# Nanobody designs against a bacterial GIY-YIG nuclease family protein

An arginine stood out in the binding site of the target, a bacterial GIY-YIG nuclease family protein. It placed a positive charge at the head of a largely hydrophobic strand, and nearby helices supplied much of the remaining surface. All structures and outcomes here were computed, not measured in a laboratory.

Target sequence: MSSWFLYLVRTERGALYTGVSTDVQRRLEQHDSGRGAKSLRGAGALRLAFCAEVGERARALSLEARVKRLGKAQKERLVAAQPPPDGLNELLEELSGHRGAASRSADEESS

Starting nanobody: EVQLVESGGGVVQPGGSLRLSCVASRISSFLLMMAWYRQTPGNQRDWLATINSGGETYYADSVKGRFTVSRDNAKNTVYLQMNSLRPEDTALYYCRDQTGSYWGQGTLVTVSS

In silico complex, binder last:
């Protein structure tokens, strides 16, 4: 049984697309050829921004769904942190829980 | 089939520098995302740095500013330049293809006064 990977690719314009696959290289070739995700058609050169081996399909799909709900800034934080596979849950909880971080706006407004 | 071979390890004094190399065999135009890790006895491998095919780099906080990852696609090689080495940098250093399960054999770095 093949292991699943969670990945994020960056488009030429800087957008981040989230996916899962057992063969990331082949999946990126499909994206480049237009046989992959519709949202990546015409996106120019794709660069892998994050890739982690996450094991079973069910976990991969669950992680994919959680990452897809993140906003662009939260995805950028994930990419910058480069978490190991066993640190993904904790980081995603931190990133998802930051709706309460609206209270930090008071500090940003004073600047 | 990708085979990764690390080299460049050795014994160095604190404050010294080393440059590690990771050579990928076979046609390695598929080095989409390569990383360096290290492992101390009794511990898990710790991530240090990653470089993608576009040359974008990412670093663990513990090595940011001291280590630099780079690549030479013509030689199918990824490098780790390590400066300002400390005794706690003593470890077995590995490179990895992040899109697969391939690891190198490791190269030992010892930082000793």
């Amino acid at each position: 049984m093949s292991s699943w990977f969670l990945y994020l690719v960056r488009t030429e314009r800087g957008a981040l697309y989230t996916g899962v696959s057992t063969d990331v290289q082949r999946r990126l070739e499909q994206h480049d050829s237009g046989r992959g995700a519709k949202s990546l058609r015409g996106a120019g050169a794709l660069r892998l921004a994050f890739c982690a081996e996450v094991g079973e399909r069910a976990r991969a799909l669950s992680l994919e769904a959680r990452v897809k709900r993140l906003g662009k800034a939260q995805k950028e934080r994930l990419v910058a942190a480069q978490p190991p596979p066993d640190g993904l849950n904790e980081l995603l909880e931190e990133l998802s829980g930051h709706r309460g971080a609206a209270s930090r706006s008071a500090d940003e407004e004073s600047s | 089939e990708v085979q990764l071979v690390e080299s460049g390890g050795g014994v160095v004094q604190p404050g010294g520098s080393l440059r590690l190399s990771c050579v990928a065999s076979r046609i390695s135009s598929f080095l989409l995302m390569m990383a360096w890790y290290r492992q101390t006895p009794g511990n898990q491998r710790d991530w240090l740095a990653t470089i993608n095919s576009g040359g974008e780099t990412y670093y663990a906080d513990s090595v940011k500013g001291r280590f630099t990852v780079s690549r030479d696609n013509a030689k199918n090689t990824v490098y780790l330049q390590m400066n300002s080495l400390r005794p706690e940098d003593t470890a077995l250093y590995y490179c990895r293809d992040q899109t697969g399960s391939y690891w190198g054999q490791g190269t030992l770095v010892t930082v000793s006064s």

Residues were numbered sequentially along each chain, without an antibody numbering scheme. In the starting model, the binder's CDR1 lay against target Gln25 and the strand from Leu48 to Phe50. CDR2 reached target Arg47, Leu48, Val79 and Gln82, while CDR3 met target Val24, Cys51 and Glu53. The binder's framework also contributed, with Trp47 resting on target Gln82. A script chose the changes, and each design was made from and compared with the best one so far, called the parent.

Design 1. Phe30Tyr in CDR1 and Thr99Tyr in CDR3 together ranked far lower than the starting nanobody. In the parent, the backbone of binder Phe30 hydrogen-bonded to target Gln25, and binder Thr99 sat against target Val24 and Cys51. The new design could not be placed reliably on the target. A tyrosine ring may have been too bulky for the threonine's space, although the two changes were not separated. Neither was kept.

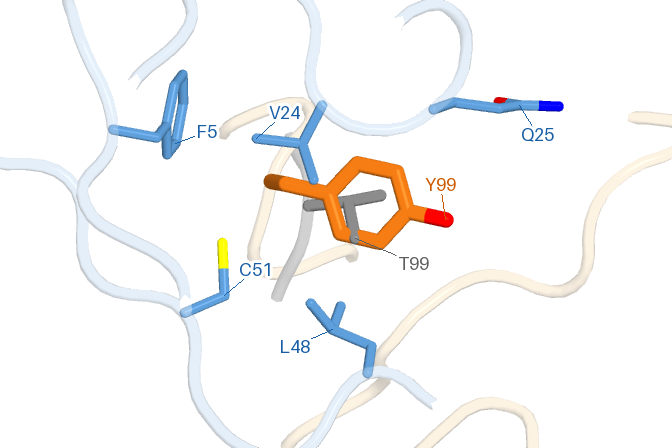
Thr99Tyr, with the old side chain in gray, the new one in orange, and target residues including Val24, Gln25 and Cys51 in blue. In every panel, a dashed line is a polar contact in that particular model; only those that persist from model to model count as bonds in the text.

Design 2. Arg96Ile and Asp97Tyr, both in CDR3, were predicted to be harmful and were dropped. The uncharged isoleucine could not replace the salt bridge from binder Arg96 to target Glu53, and binder Glu56 also lost its packing and salt bridge with target Arg47. New hydrogen bonds formed from Tyr97 to target Gln25 and from the binder's Gly54 backbone to Arg47, but they apparently did not offset the combined losses.

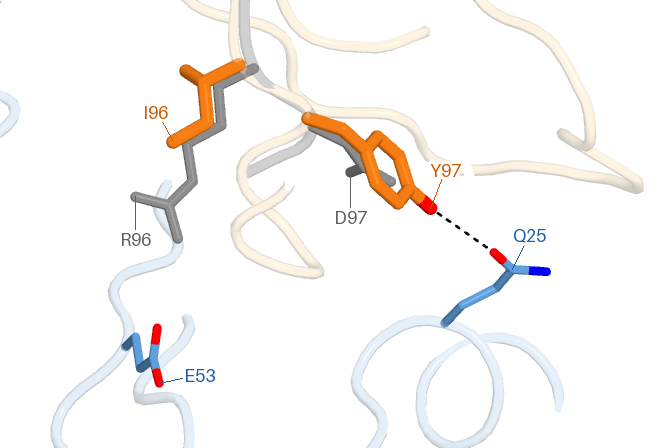
Arg96Ile and Asp97Tyr with target Gln25 and Glu53.

Design 3. Met33Arg, a single change in CDR1, ranked far lower and was discarded. The methionine had lain along target Leu48, Ala49 and Phe50, whereas arginine left the binder without a dependable pose. The likely reason was the cost of burying a charged group against a nonpolar stretch of strand.

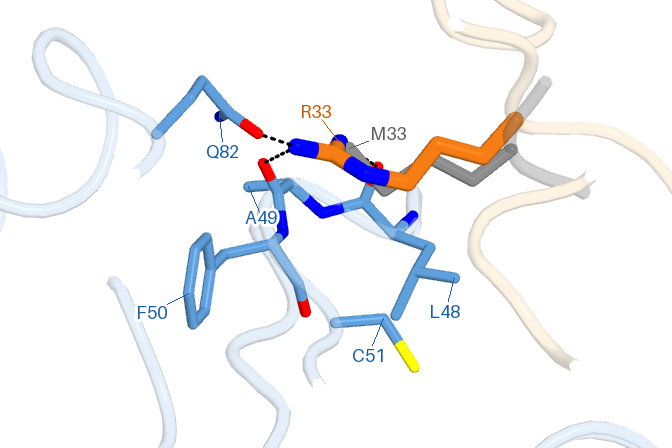
Met33Arg beside the target strand from Leu48 to Cys51.

Design 4. Combining Leu32Phe in CDR1 with Thr99Met in CDR3 was predicted to be very harmful, so the parent stayed. Binder position 32 kept its contact with target Gln25 but traded target Leu48 for Leu28. Met99 retained the threonine's partners, target Val24 and Cys51, and added Gln25 and Leu48. Elsewhere, binder Glu56 stopped packing against target Arg47. The larger side chains may have shifted the binder out of a better fit, despite the extra reach of methionine.

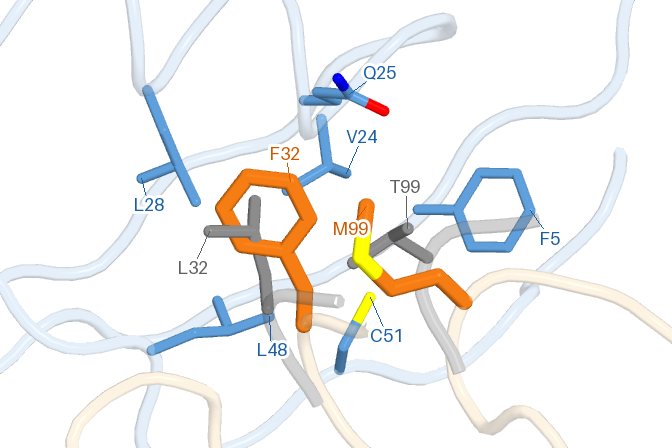
Leu32Phe and Thr99Met among target Val24, Gln25, Leu28, Leu48 and Cys51.

Design 5. With Glu56Asp in CDR2 and Gln98Met in CDR3, the design ranked higher and became the parent. Aspartate, one methylene shorter than glutamate, preserved the salt bridge to target Arg47 while giving up the packing against it. Binder Gln98 had only grazed target Phe5, Cys51 and Gln82, and Met98 still grazed the first two. A less flexible acid may have paired more favorably with the arginine, or methionine may have suited its nonpolar neighbors. The contacts did not show which change mattered.

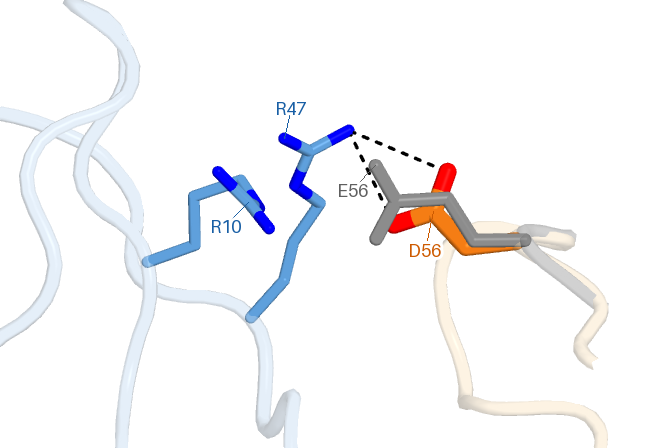
Glu56Asp with target Arg10 and Arg47.

Design 6. Tyr58His in CDR2 and Ser101Thr in CDR3 were predicted to be harmless, but brought no gain and were not kept. Histidine rested against target Val79 and Gln82 as tyrosine had, suggesting that a smaller aromatic ring could do similar work. At binder position 101, a hydrogen bond to target Glu53 gave way to packing against the same residue.

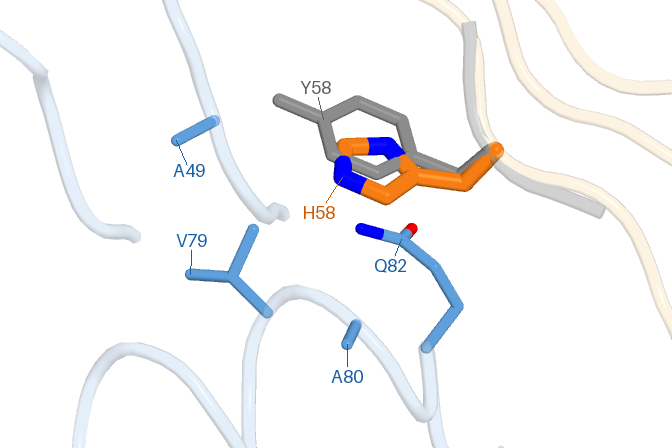
Tyr58His near target Ala49, Val79, Ala80 and Gln82.

Design 7. Ser29Asn in CDR1 and Tyr58Lys in CDR2 ranked far below the parent, which was retained. In that parent, binder Ser29 hydrogen-bonded to target Gln25, and binder Tyr58 covered target Val79 and Gln82. No trustworthy arrangement emerged for the new design. A flexible, charged lysine was plausibly a poor substitute for the ring, though the asparagine could also have contributed.

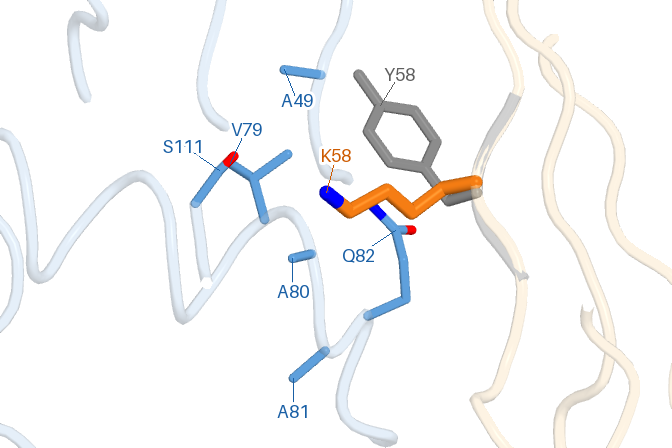
Tyr58Lys, laid onto the parent's pose, with target residues including Val79, Ala80 and Gln82.

Design 8. The CDR1 pair Phe30Asn and Met33Arg was predicted to be strongly harmful and was set aside. The parent had a backbone hydrogen bond from Phe30 to target Gln25, with Met33 against the target's hydrophobic strand. After the changes, the binder's placement was too uncertain to assign contacts. Met33Arg alone had done the same in design 3, so the result said little about asparagine at position 30.

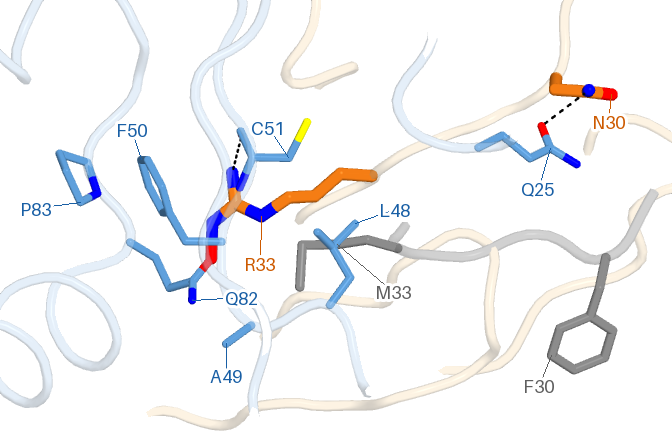
Phe30Asn and Met33Arg with target Gln25 and the strand from Leu48 to Cys51.

Design 9. Ser29Asp and Phe30Tyr, neighbors in CDR1, ranked about level with the parent and were not carried forward. Both positions lost their hydrogen bonds to target Gln25: Asp29 only brushed it, and Tyr30 had no consistent target partner. Those bonds therefore seemed dispensable in this setting. The tolerance of Tyr30 also pointed toward Thr99Tyr as the likelier problem in design 1.

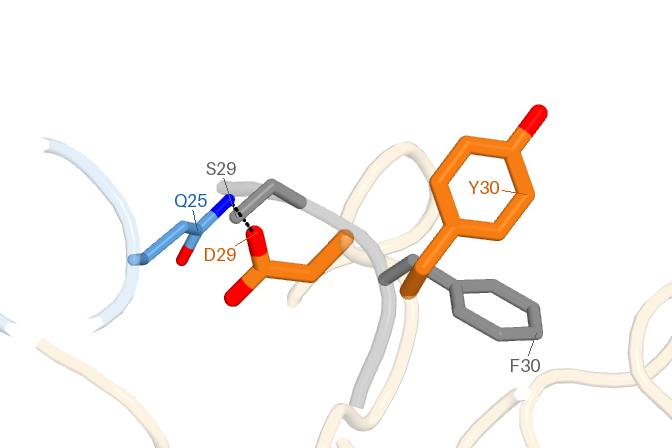
Ser29Asp and Phe30Tyr beside target Gln25.

Design 10. Pairing Ser29Gly in CDR1 with Tyr58Asn in CDR2 gave a much lower rank, and both were dropped. Glycine removed the serine's hydrogen bond to target Gln25. Binder Asn58 stayed against target Gln82 and hydrogen-bonded to its backbone, but no longer reached target Val79. A more flexible CDR1 or reduced nonpolar surface at position 58 might have been responsible, but the contacts alone did not explain so large a fall.

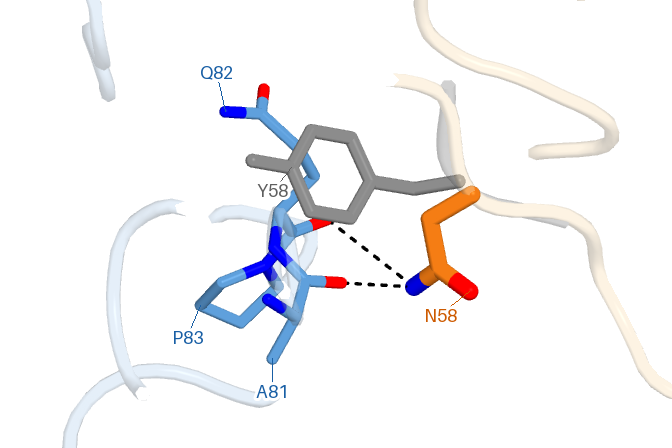
Tyr58Asn with target Ala81, Gln82 and Pro83, the old binder laid onto the new pose.

Design 11. Asp56Lys and Tyr58Arg in CDR2 were predicted to be very harmful, leaving the parent in place. They removed the acid that paired with target Arg47 and the ring that lay on target Val79 and Gln82, and the model found no convincing complex. Repulsion was a reasonable explanation, since both changes put positive charge into a loop facing a target arginine.

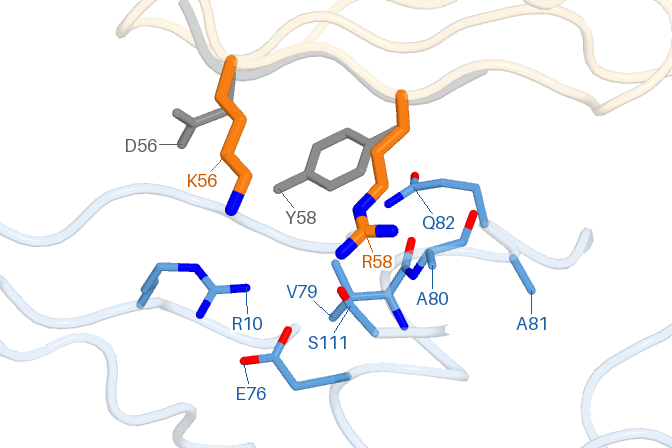
Asp56Lys and Tyr58Arg, laid onto the parent's pose, with target residues including Arg10, Glu76, Val79 and Gln82.

Design 12. Met33Ile in CDR1 with Asn52Arg in CDR2 ranked far lower and was not kept. Both original residues had engaged the target strand, Met33 by packing along it and Asn52 by hydrogen-bonding to the backbone of target Leu48. The new binder had no well-defined position. Arginine may have been too long for that bond and unwelcome near target Arg47, or isoleucine, which branches close to the backbone, may have fitted the strand poorly.

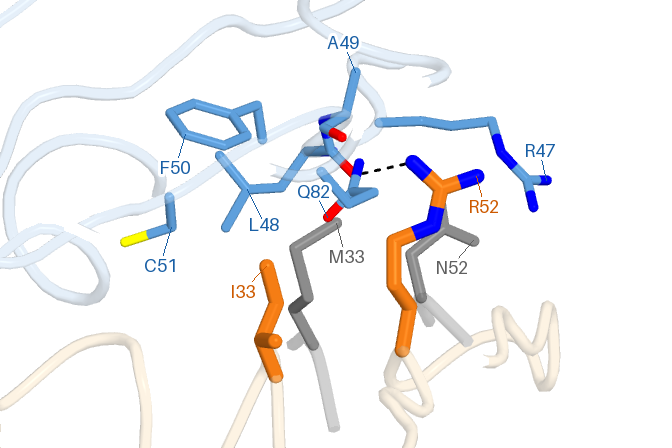
Met33Ile and Asn52Arg along the target strand from Arg47 to Cys51.

Design 13. Ser29Ala in CDR1 and Thr99Lys in CDR3 were predicted to be strongly harmful and were discarded. Alanine could not make the serine's hydrogen bond to target Gln25. Lys99 lost the threonine's packing against target Val24 and merely skimmed target Phe5, Gln25 and Cys51. The bond from the binder's Phe30 backbone to Gln25 also disappeared, as did the salt bridge from binder Arg96 to target Glu53. A long, charged side chain at this mostly nonpolar spot may have unsettled both loops.

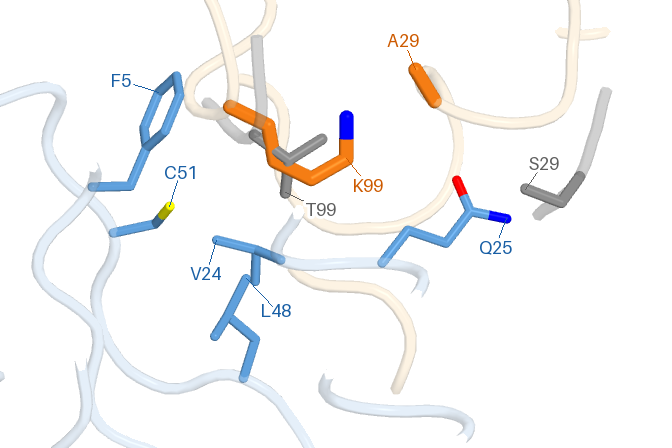
Ser29Ala and Thr99Lys with target Phe5, Val24, Gln25 and Cys51.

Design 14. Tyr58Pro in CDR2 and Thr99Val in CDR3 left the rank essentially unchanged, and the parent stayed. Valine, close to threonine in size and shape, lay against target Val24 and Gln25. Proline kept contact with target Gln82 but not Val79. Hydrogen bonding to Gln25 moved from binder Ser29 and Phe30 to binder Ser28. An aromatic ring at position 58 thus appeared not to be essential, although a gain from valine could have hidden a loss from proline.

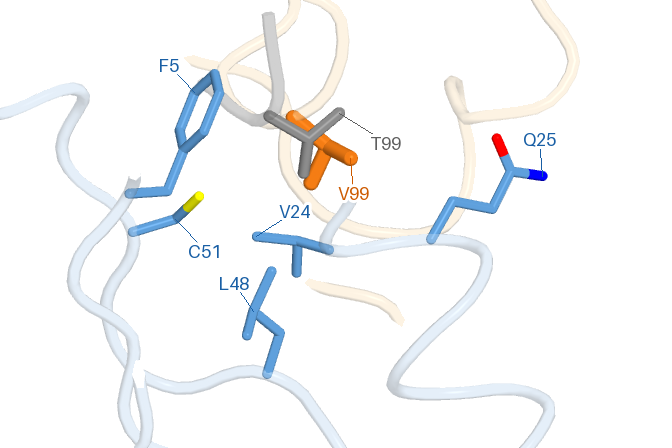
Thr99Val among target Phe5, Val24, Gln25, Leu48 and Cys51.

Design 15. Met33Trp on its own in CDR1 ranked far below the parent and was dropped. Where methionine had fitted against target Leu48, Ala49 and Phe50, tryptophan yielded no reliable binding geometry. Hydrophobic character was apparently not enough here, and the rigid double ring was probably too large for the space over the strand.

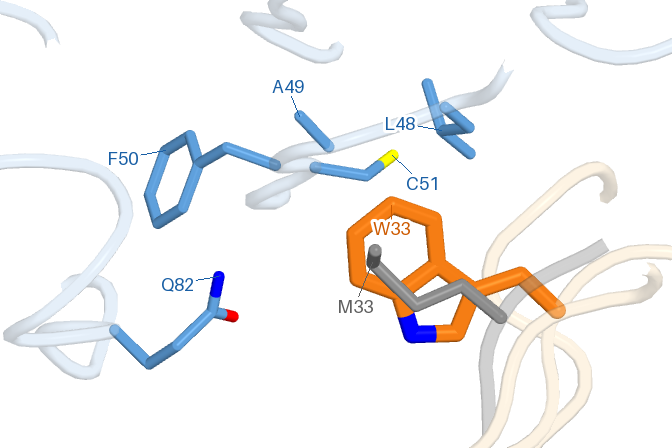
Met33Trp with target Leu48, Ala49, Phe50, Cys51 and Gln82.

Design 16. Met33Leu on its own in CDR1 was predicted to be helpful, and this design became the parent. Leucine kept the contacts with target Leu48, Ala49 and Phe50 and extended them to Cys51. Binder Trp47 also gained packing against target Ala81. Leucine is similar to methionine in volume but less flexible, and it probably matched the nonpolar strand more closely. The salt bridge from binder Arg96 to target Glu53 was lost, so a higher rank did not require it.

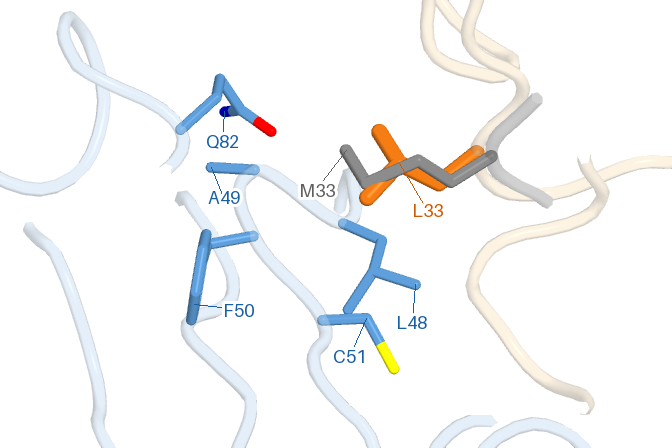
Met33Leu with target Leu48, Ala49, Phe50, Cys51 and Gln82.

Design 17. Phe30Lys in CDR1 and Gly100Ser in CDR3 ranked higher, and both were carried forward. In the parent, Phe30 had made only marginal contact with target Gln25, whereas Lys30 hydrogen-bonded to it through the backbone. Nearby, binder Leu32 gained packing against target Leu28. Binder position 100 remained peripheral, with glycine brushing target Phe5 and Glu53 and serine only Phe5. The gain may have come from a better-seated CDR1, since the lysine formed no salt bridge, but neither change was tested alone.

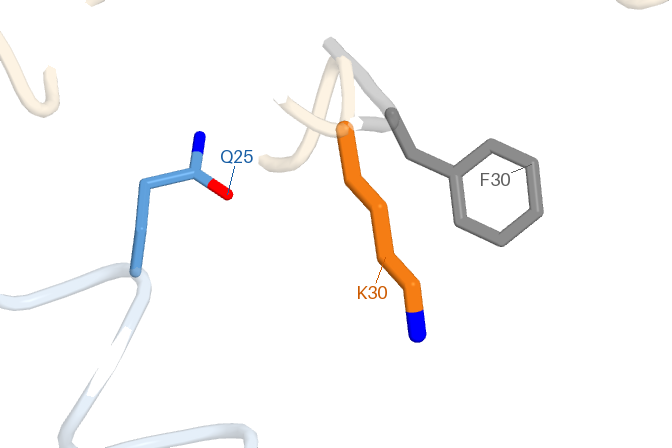
Phe30Lys beside target Gln25.

Design 18. Asp56Trp and Tyr58Trp in CDR2 ranked lower than the parent and were not kept. Trp58 retained target Val79 and Gln82 and spread onto Ala49 and Ala80, but Trp56 gave up the salt bridge to target Arg47 and found no lasting partner. Binder Leu32 also lost target Leu28, and binder Thr99 lost a hydrogen bond that it had made to target Gln25 in the parent. Broader packing at position 58 seemingly did not make up for these losses.

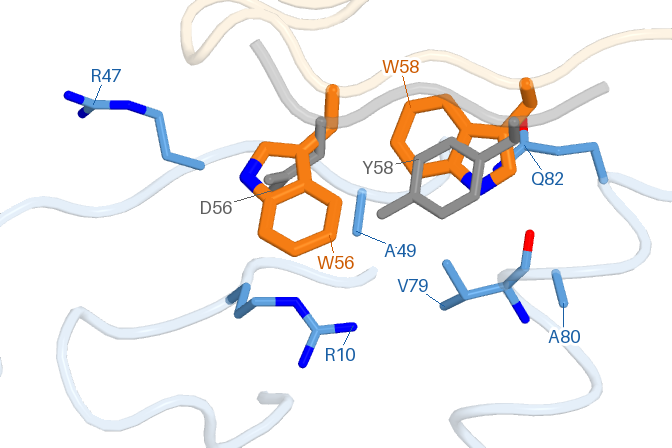
Asp56Trp and Tyr58Trp with target Arg47, Ala49, Val79, Ala80 and Gln82.

Design 17 was the best overall. It carried Phe30Lys, Met33Leu, Glu56Asp, Gln98Met and Gly100Ser, ranked far higher than the starting nanobody, and had a confidently predicted interface.

Final nanobody: EVQLVESGGGVVQPGGSLRLSCVASRISSKLLLMAWYRQTPGNQRDWLATINSGGDTYYADSVKGRFTVSRDNAKNTVYLQMNSLRPEDTALYYCRDMTSSYWGQGTLVTVSS

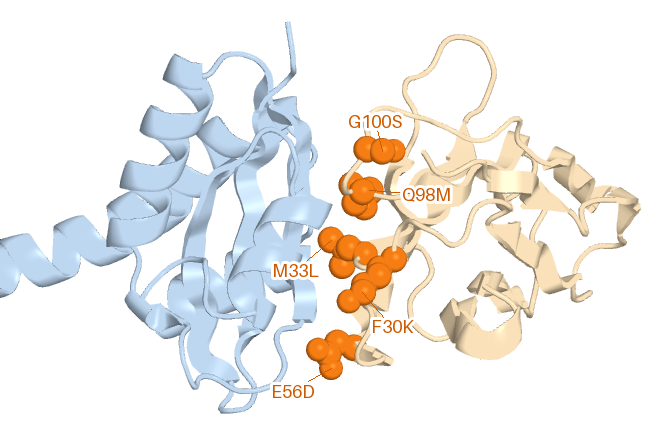
The whole final complex, with the target in pale blue, the binder in pale orange, and side chains that differ from the start as orange spheres.

The predictions favored a binder that fitted closely along the target strand from Arg47 to Cys51. The clearest preference was for a medium-sized nonpolar side chain at binder position 33, where leucine ranked above methionine, and arginine and tryptophan ranked far below it. The best design also had Asn52 hydrogen-bonded to the backbone of target Leu48, and a short acid at position 56 paired with target Arg47.

Around that strand, the evidence came from paired changes and was less certain. The predictions favored keeping binder Leu32 against target Gln25, Leu28 and Leu48, and a compact threonine or valine at position 99 against target Val24. Binder Trp47, Thr50 and Tyr58 gathered around target Gln82, with histidine and proline also tolerated at position 58. Hydrogen bonds from the binder's Lys30 backbone to target Gln25 and from Ser101 to target Glu53 completed the interface, although individual polar contacts with those two residues appeared replaceable. The features to avoid, as predicted, were positive charge at binder positions 33, 52, 56, 58 and 99, extra bulk at 32, 33 and 99, and loss of the acid facing target Arg47.